The binder covers a mixed surface on a PAS domain-containing protein from Alphaproteobacteria. Helices and loops supply a largely nonpolar stretch of aromatic, proline and aliphatic side chains, while the neighboring strands carry both hydrophobic residues and arginines.

Target sequence: MTFRSIESSEIPVLHPVAHIRDGWAGFAGNAGIAPWSNFDPVDYPYVLPWVMLLRQEDPADAERLRYVICGDGCRKTFGMSYQGKLFGEDLPESVVAQRKIEFQNIREGRGPLYSVTPLPIANREFIDIYRGVFGFSSDGTSVDRYLLVVAPLNVQVPARQPQMRARA

Starting design, a helical minibinder of 64 residues: MTFEEFREKLKKLYDEDASEEEIKDLIISYYGQDPNDENNEAAKELWKEYLDMIREKKKKRKKQ

All structures and outcomes here are computed predictions, plausible but not verified by measurement. Each round applies mutations to the template, the best design so far, and is judged against it.

## Round 1: W47I

On review, mutation W47I is flagged as lowering predicted affinity. The binder's W47, in helix 3, rests against target P41 and V42, and with isoleucine there the model finds no reliable binding pose. The smaller, branched side chain probably cannot cover this patch as the broad indole does. The starting design remains the template.

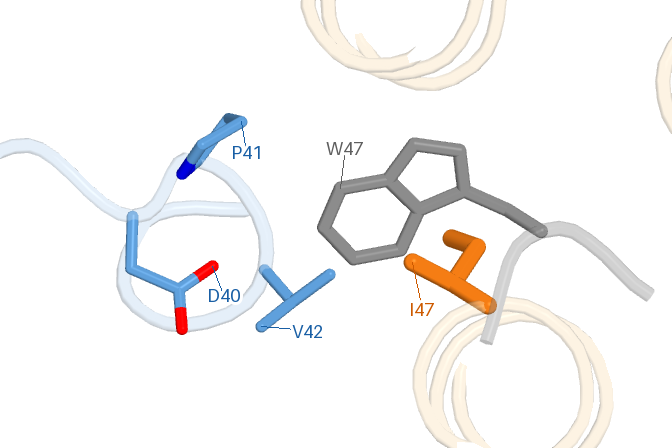
W47I beside target D40, P41 and V42, with the old side chain in gray, the new one in orange and target residues in blue. Here and below, any dashes link polar atoms that lie close in one sampled model; the text goes by what most predictions agree on, which may be fewer bonds.

## Round 2: G32Y and W47L

The effect of G32Y with W47L on predicted binding is a large reduction. The binder's G32, in helix 2, forms a backbone-to-backbone hydrogen bond with target D72, a close approach that may leave no room for tyrosine. Leucine also removes the ring at 47. The variant cannot be placed with confidence, and either mutation could be responsible. Both are dropped.

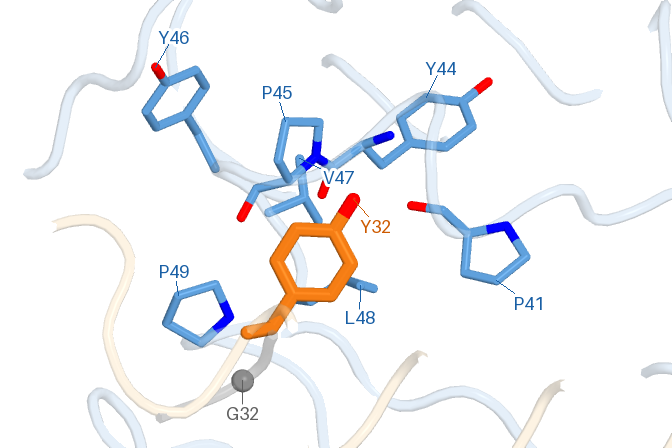
G32Y, with the variant laid onto the earlier design's pose, near target P45, Y46, L48 and P49.

## Round 3: S29V and E41Y

Summed up in a word, the prediction for S29V with E41Y is neutral. In helix 2, valine packs against target I69, which serine only grazes. In helix 3, tyrosine reaches target M164, where glutamate has no lasting partner. Meanwhile the binder's D25 loses its salt bridge to target R145. The added packing brings no net benefit, so the template stands.

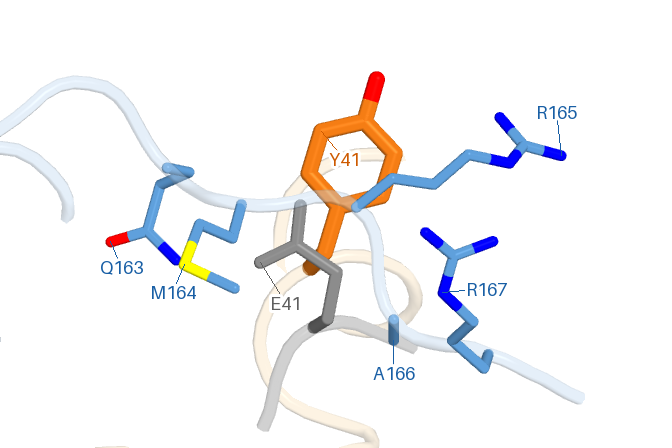
E41Y alongside target Q163, M164 and R165.

## Round 4: D25V

Swapping in D25V is predicted to give a stronger binder. The aspartate, in helix 2, forms salt bridges with target R55 and R145; valine gives these up and packs against target I69. A partly buried charge must shed water, and these salt bridges may repay that cost less well than nonpolar packing does. D25V enters the template.

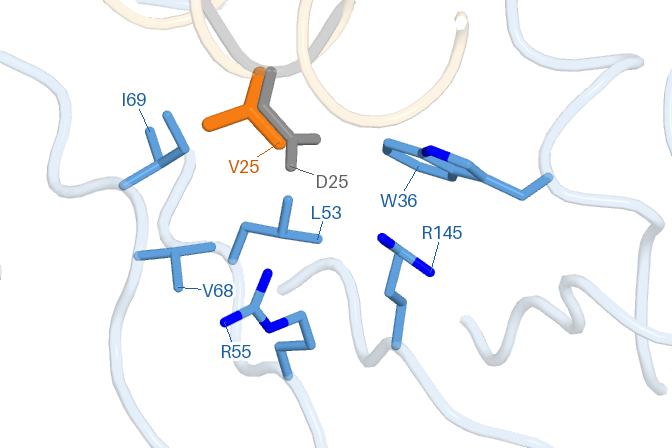
D25V among target L53, R55, I69 and R145.

## Round 5: E21W and K44L

A note on E21W with K44L: the pair greatly weakens predicted affinity. In the template, E21 of helix 2 lies against target W36, and K44 of helix 3 against target V42. Both flexible, charged side chains become hydrophobic, and no dependable pose remains to show which change does the harm. Neither is kept.

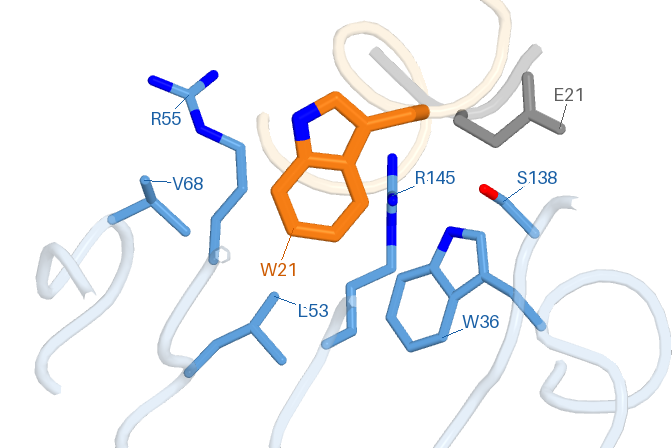
E21W near target W36, R55 and R145.

## Round 6: Q33E

Mutation Q33E gets a downward flag for predicted affinity. At the end of helix 2, glutamine and glutamate alike only brush target D72, and the binder's E21 gains packing against target R145. These contacts do not explain the loss, though repulsion between the new carboxylate and target D72 is plausible. The template keeps Q33.

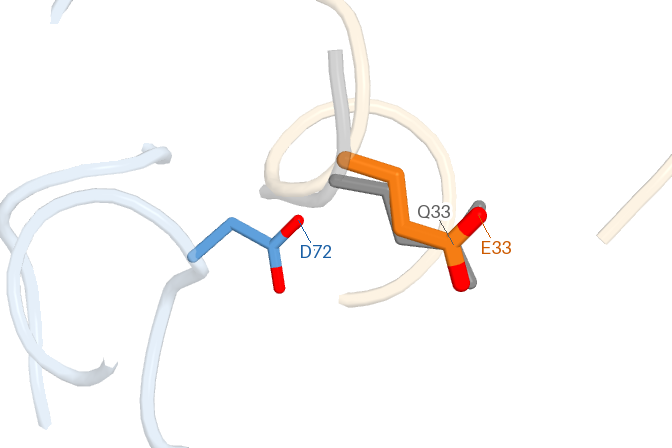
Q33E next to target D72.

## Round 7: K24T and I28D

Judged against the template, the effect of K24T with I28D is a steep fall in modelled binding. Both sit in helix 2, against target W36 and P41. The lysine also hydrogen bonds to the backbone of target W36 and F39, and the isoleucine reaches target I69. Threonine is probably too short for those bonds, while aspartate brings charge to a nonpolar patch. The variant has no convincing pose and is set aside.

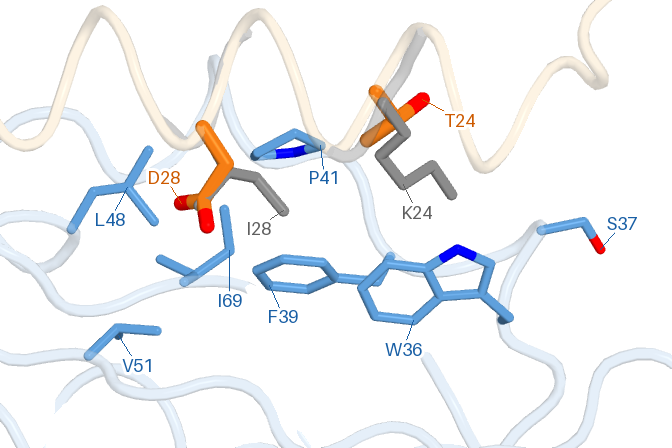
I28D and K24T, with the variant laid onto the earlier design's pose, near target W36, F39, P41 and I69.

## Round 8: Y31W and E41D

In a word, predicted binding after Y31W and E41D is unchanged. The binder's Y31, in helix 2, covers target V42, P45 and L48; tryptophan trades P45 for P41, suggesting that either ring suits this patch. The binder's W47 also picks up target P41, while shortening residue 41 removes a faint contact with target M164. The template stays as it is.

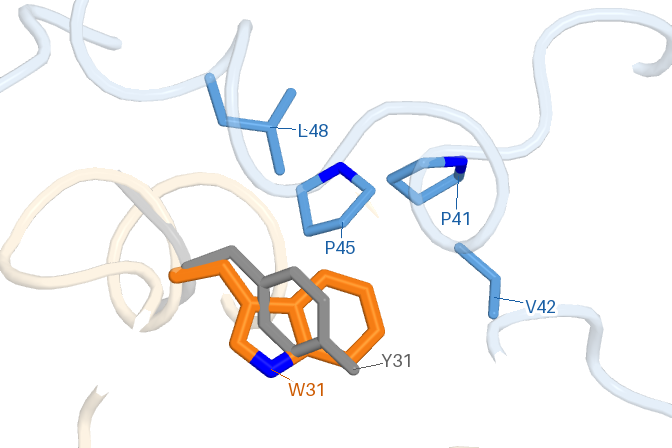
Y31W against target P41, V42, P45 and L48.

## Round 9: E21Y and N36T

Swapping in E21Y and N36T is expected to leave a much weaker binder. The template's E21 leans on target W36, and its loop residue N36 skims target Y46. As in round 5, a variant with an aromatic at 21 cannot be positioned reliably. Rings may fit poorly there, but a partner mutation clouds the reading each time. The pair is discarded.

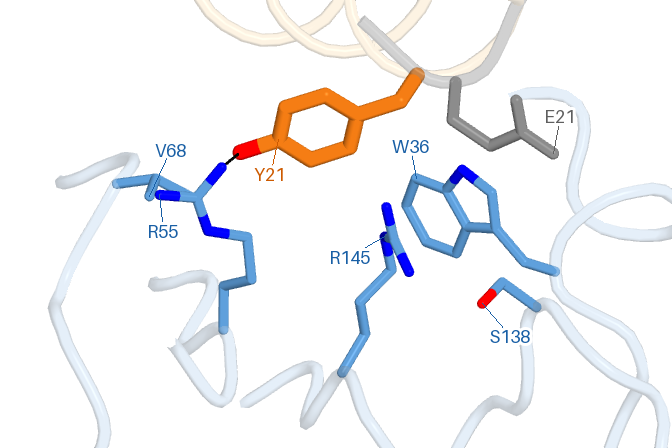
E21Y near target W36, R55 and R145.

## Round 10: I28K and E45D

Of note for I28K with E45D: predicted affinity drops sharply. The binder's E45, in helix 3, has no stable target contact, so suspicion falls on I28, which nestles among target W36, P41 and I69. Variants with either charge at 28 now lack a trustworthy pose, consistent with a need for hydrophobic packing, although neither isolates the position. The template is retained.

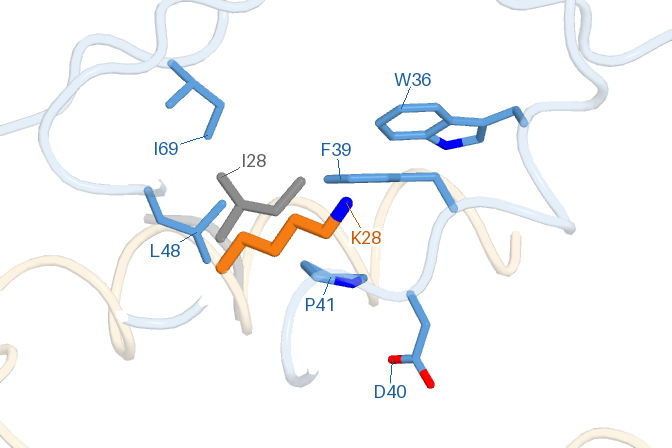
I28K, with the variant laid onto the earlier design's pose, among target W36, P41, L48 and I69.

## Round 11: E21D and E41A

On review, E21D with E41A is flagged as raising predicted affinity. Where glutamate simply packs against target W36, aspartate adds a hydrogen bond to it and salt bridges to target R55 and R145. The shorter side chain seems to present its carboxylate well to the arginines released in round 4. Alanine at 41 loses only a marginal contact with target M164, and its contribution cannot be separated. Both mutations join the template.

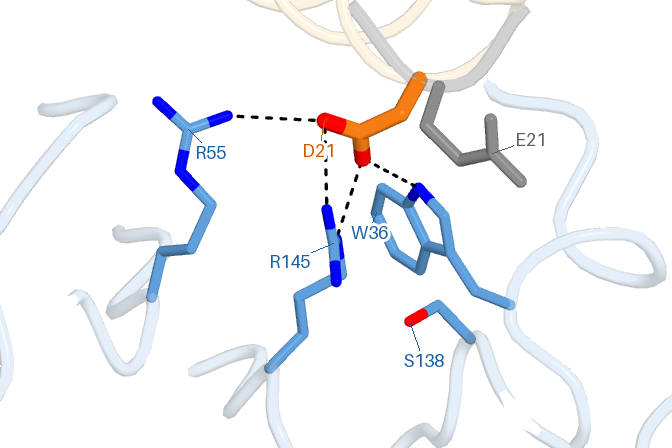
E21D with target W36, R55, S138 and R145.

## Round 12: N36Q and K44L

The computed effect of N36Q with K44L is a large reduction in binding. Leucine still meets target V42 and removes a positive charge near target R160, while glutamine loses a slight contact with target Y46. Those local changes hardly explain the result. Farther away, however, the binder's D21 loses its bonds to target W36, R55 and R145, which suggests a shift in how the binder sits. Neither mutation is adopted.

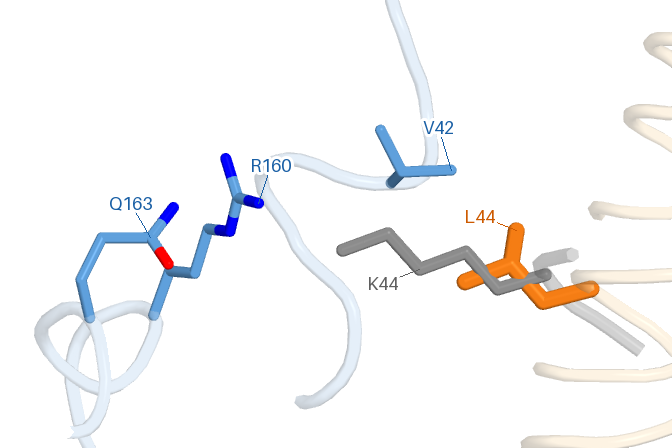
K44L near target V42, R160 and Q163.

## Round 13: V25Y and N40I

Put briefly, the prediction for V25Y with N40I is far better. Tyrosine exchanges valine's contact with target I69 for packing on target L53 and R55, plus hydrogen bonds to R55 and R145. It can engage the arginines without burying a charge of its own. In helix 3, isoleucine replaces an unengaged asparagine and meets target P45, Y46 and Q161.

Elsewhere, the binder's I27, D34 and D37 gain contacts with target P41, P49 and Y46 respectively, while its P35 loses packing and its D21 lets go of target R55. The mutations share the credit, and both go into the template.

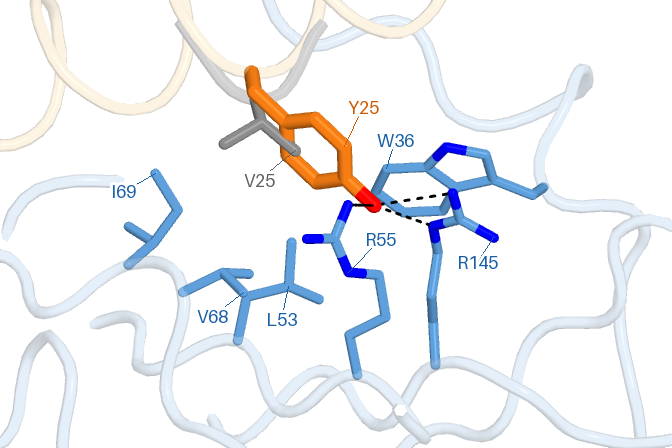
V25Y among target L53, R55, I69 and R145.

## Round 14: K24Q and W47Y

Swapping in K24Q and W47Y is predicted to weaken binding. Glutamine hydrogen bonds to target W36 but lacks lysine's bonds to the backbone of target W36 and F39, and the binder's Y25 disengages from target R55. Tyrosine at 47 keeps the contact with target V42. New salt bridges, from binder D34 to target K76 and binder K48 to target D40, apparently fail to compensate. The template holds.

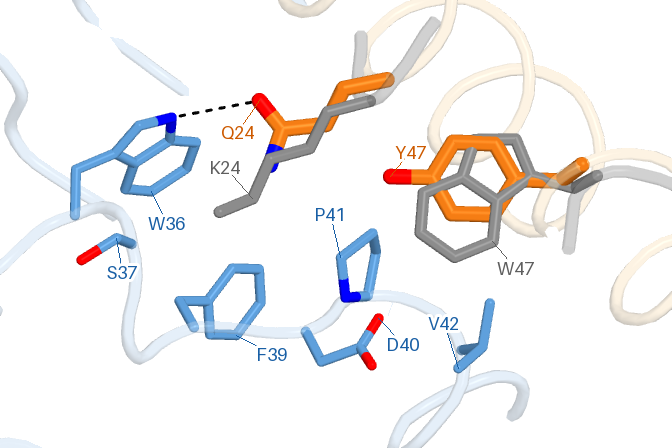
K24Q and W47Y beside target W36, F39, P41 and V42.

## Round 15: S19T and K24Q

A note on S19T with K24Q: modelled affinity is much weaker. Binder position 19 lies in a loop and has no persistent target contact with either side chain. Glutamine at 24 again loses the backbone bonds, along with packing against target F39 and P41. Hydrogen bonds from binder Y25 to target R55 and binder D37 to target Y46 also disappear. Nothing carries forward.

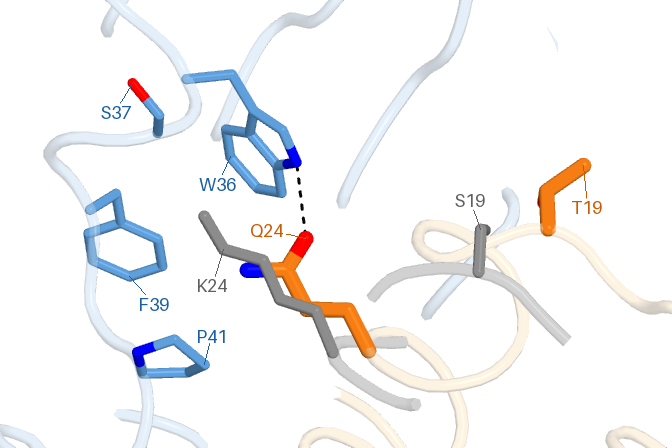
K24Q and S19T, with target W36, S37, F39 and P41.

## Round 16: K24Q and K48R

Mutations K24Q and K48R are flagged for a large drop in predicted affinity. In helix 3, arginine at 48 only grazes target V42, as lysine does. Glutamine at 24 keeps a bond to the backbone of target F39 this time, but not to that of W36, and the binder's Y25 again loses its hydrogen bond to target R55. The template is unchanged.

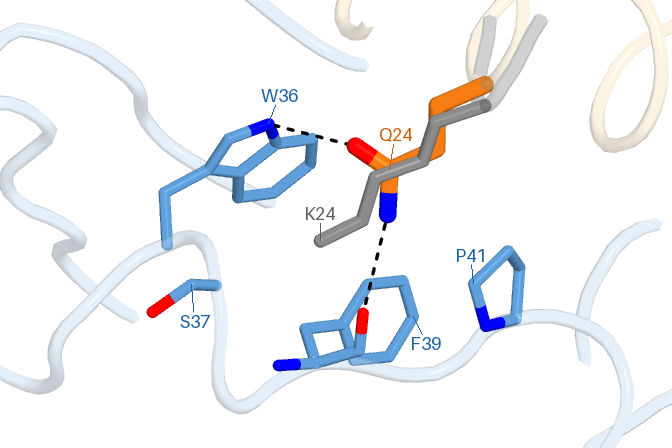
K24Q near target W36, S37, F39 and P41.

## Round 17: K24Q

The effect of K24Q alone, judged against the template, is a large reduction in predicted binding. No reliable pose emerges, and here the cause is isolated. Lysine's long chain lies along target W36, F39 and P41, and its ammonium group can donate hydrogen bonds to backbone carbonyls. Shorter, neutral glutamine probably cannot reproduce that arrangement. K24 stays.

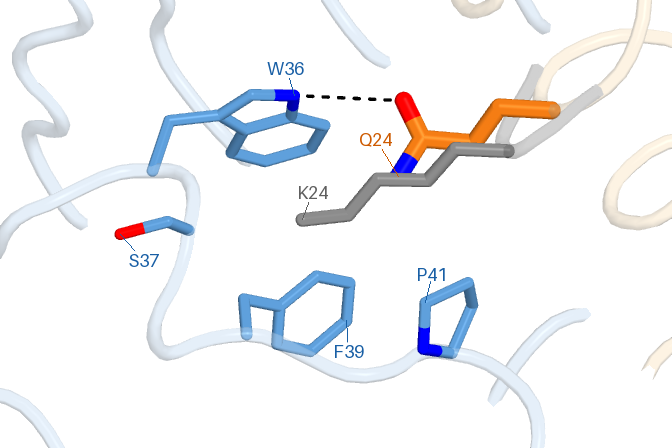
K24Q beside target W36, S37, F39 and P41.

## Round 18: K62E

The one-word prediction for K62E is neutral. This position lies near the binder's C-terminus in helix 3, and neither side chain engages the target, which likely explains why the charge reversal is tolerated. The template keeps lysine.

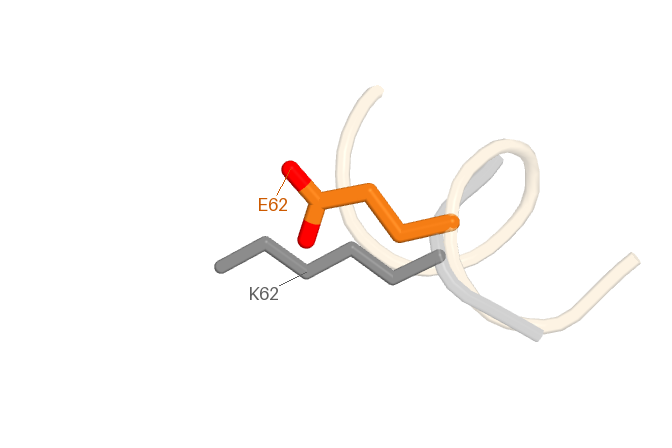
K62E, with no target residue close enough to be drawn.

## Round 19: D21E and K44R

Swapping in D21E and K44R is expected to leave a roughly equal binder. Glutamate preserves aspartate's hydrogen bond to target W36 and salt bridge to target R145, so any advantage of the shorter acid in round 11 may depend on its surroundings. Arginine keeps the packing on target V42 and adds a hydrogen bond to target Q161. The mutations could be individually neutral or offset each other, and neither is taken up.

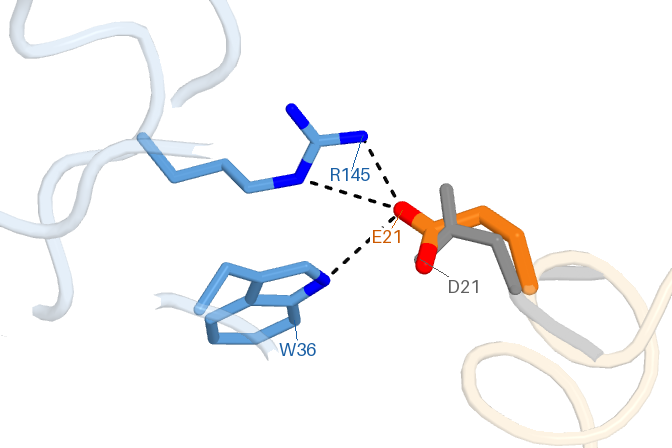
D21E with target W36 and R145.

## The final design

The best design overall is the template from round 13, predicted to bind far better than the start and modelled with a confident interface. It carries E21D, D25Y (by way of valine), N40I and E41A.

Final sequence: MTFEEFREKLKKLYDEDASEDEIKYLIISYYGQDPNDENIAAAKELWKEYLDMIREKKKKRKKQ

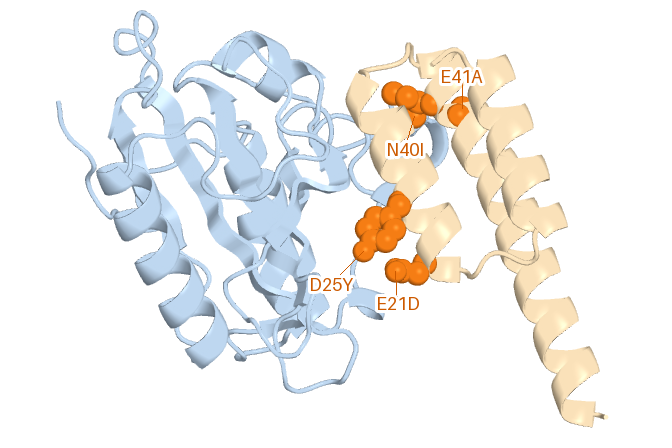
The whole final complex, with the target in pale blue, the binder in pale orange and side chains that differ from the start as orange spheres.

## What this target wants

The predictions favor an interface carried by binder helix 2. The clearest preference is lysine at 24, reaching the backbone of target W36 and F39. Around it, they favor hydrophobic side chains at 27 and 28 against target P41, an aromatic at 31 over target V42 and L48, and probably glycine at 32 beside target D72. Toward target R55 and R145, the preferred combination is an acid at 21 and an uncharged residue at 25, with tyrosine offering both packing and hydrogen bonds.

In helix 3, the favored design has isoleucine at 40 against target P45 and Y46, with lysine or arginine at 44 and tryptophan at 47 against target V42. Binder positions 41 and 62 appear tolerant.

Single mutations argue against glutamine at 24, aspartate at 25, glutamate at 33 and isoleucine at 47. Paired mutations warn, less firmly, against charge at 28, bulk at 32, aromatics at 21, leucine at 44 and replacing the binder's N36.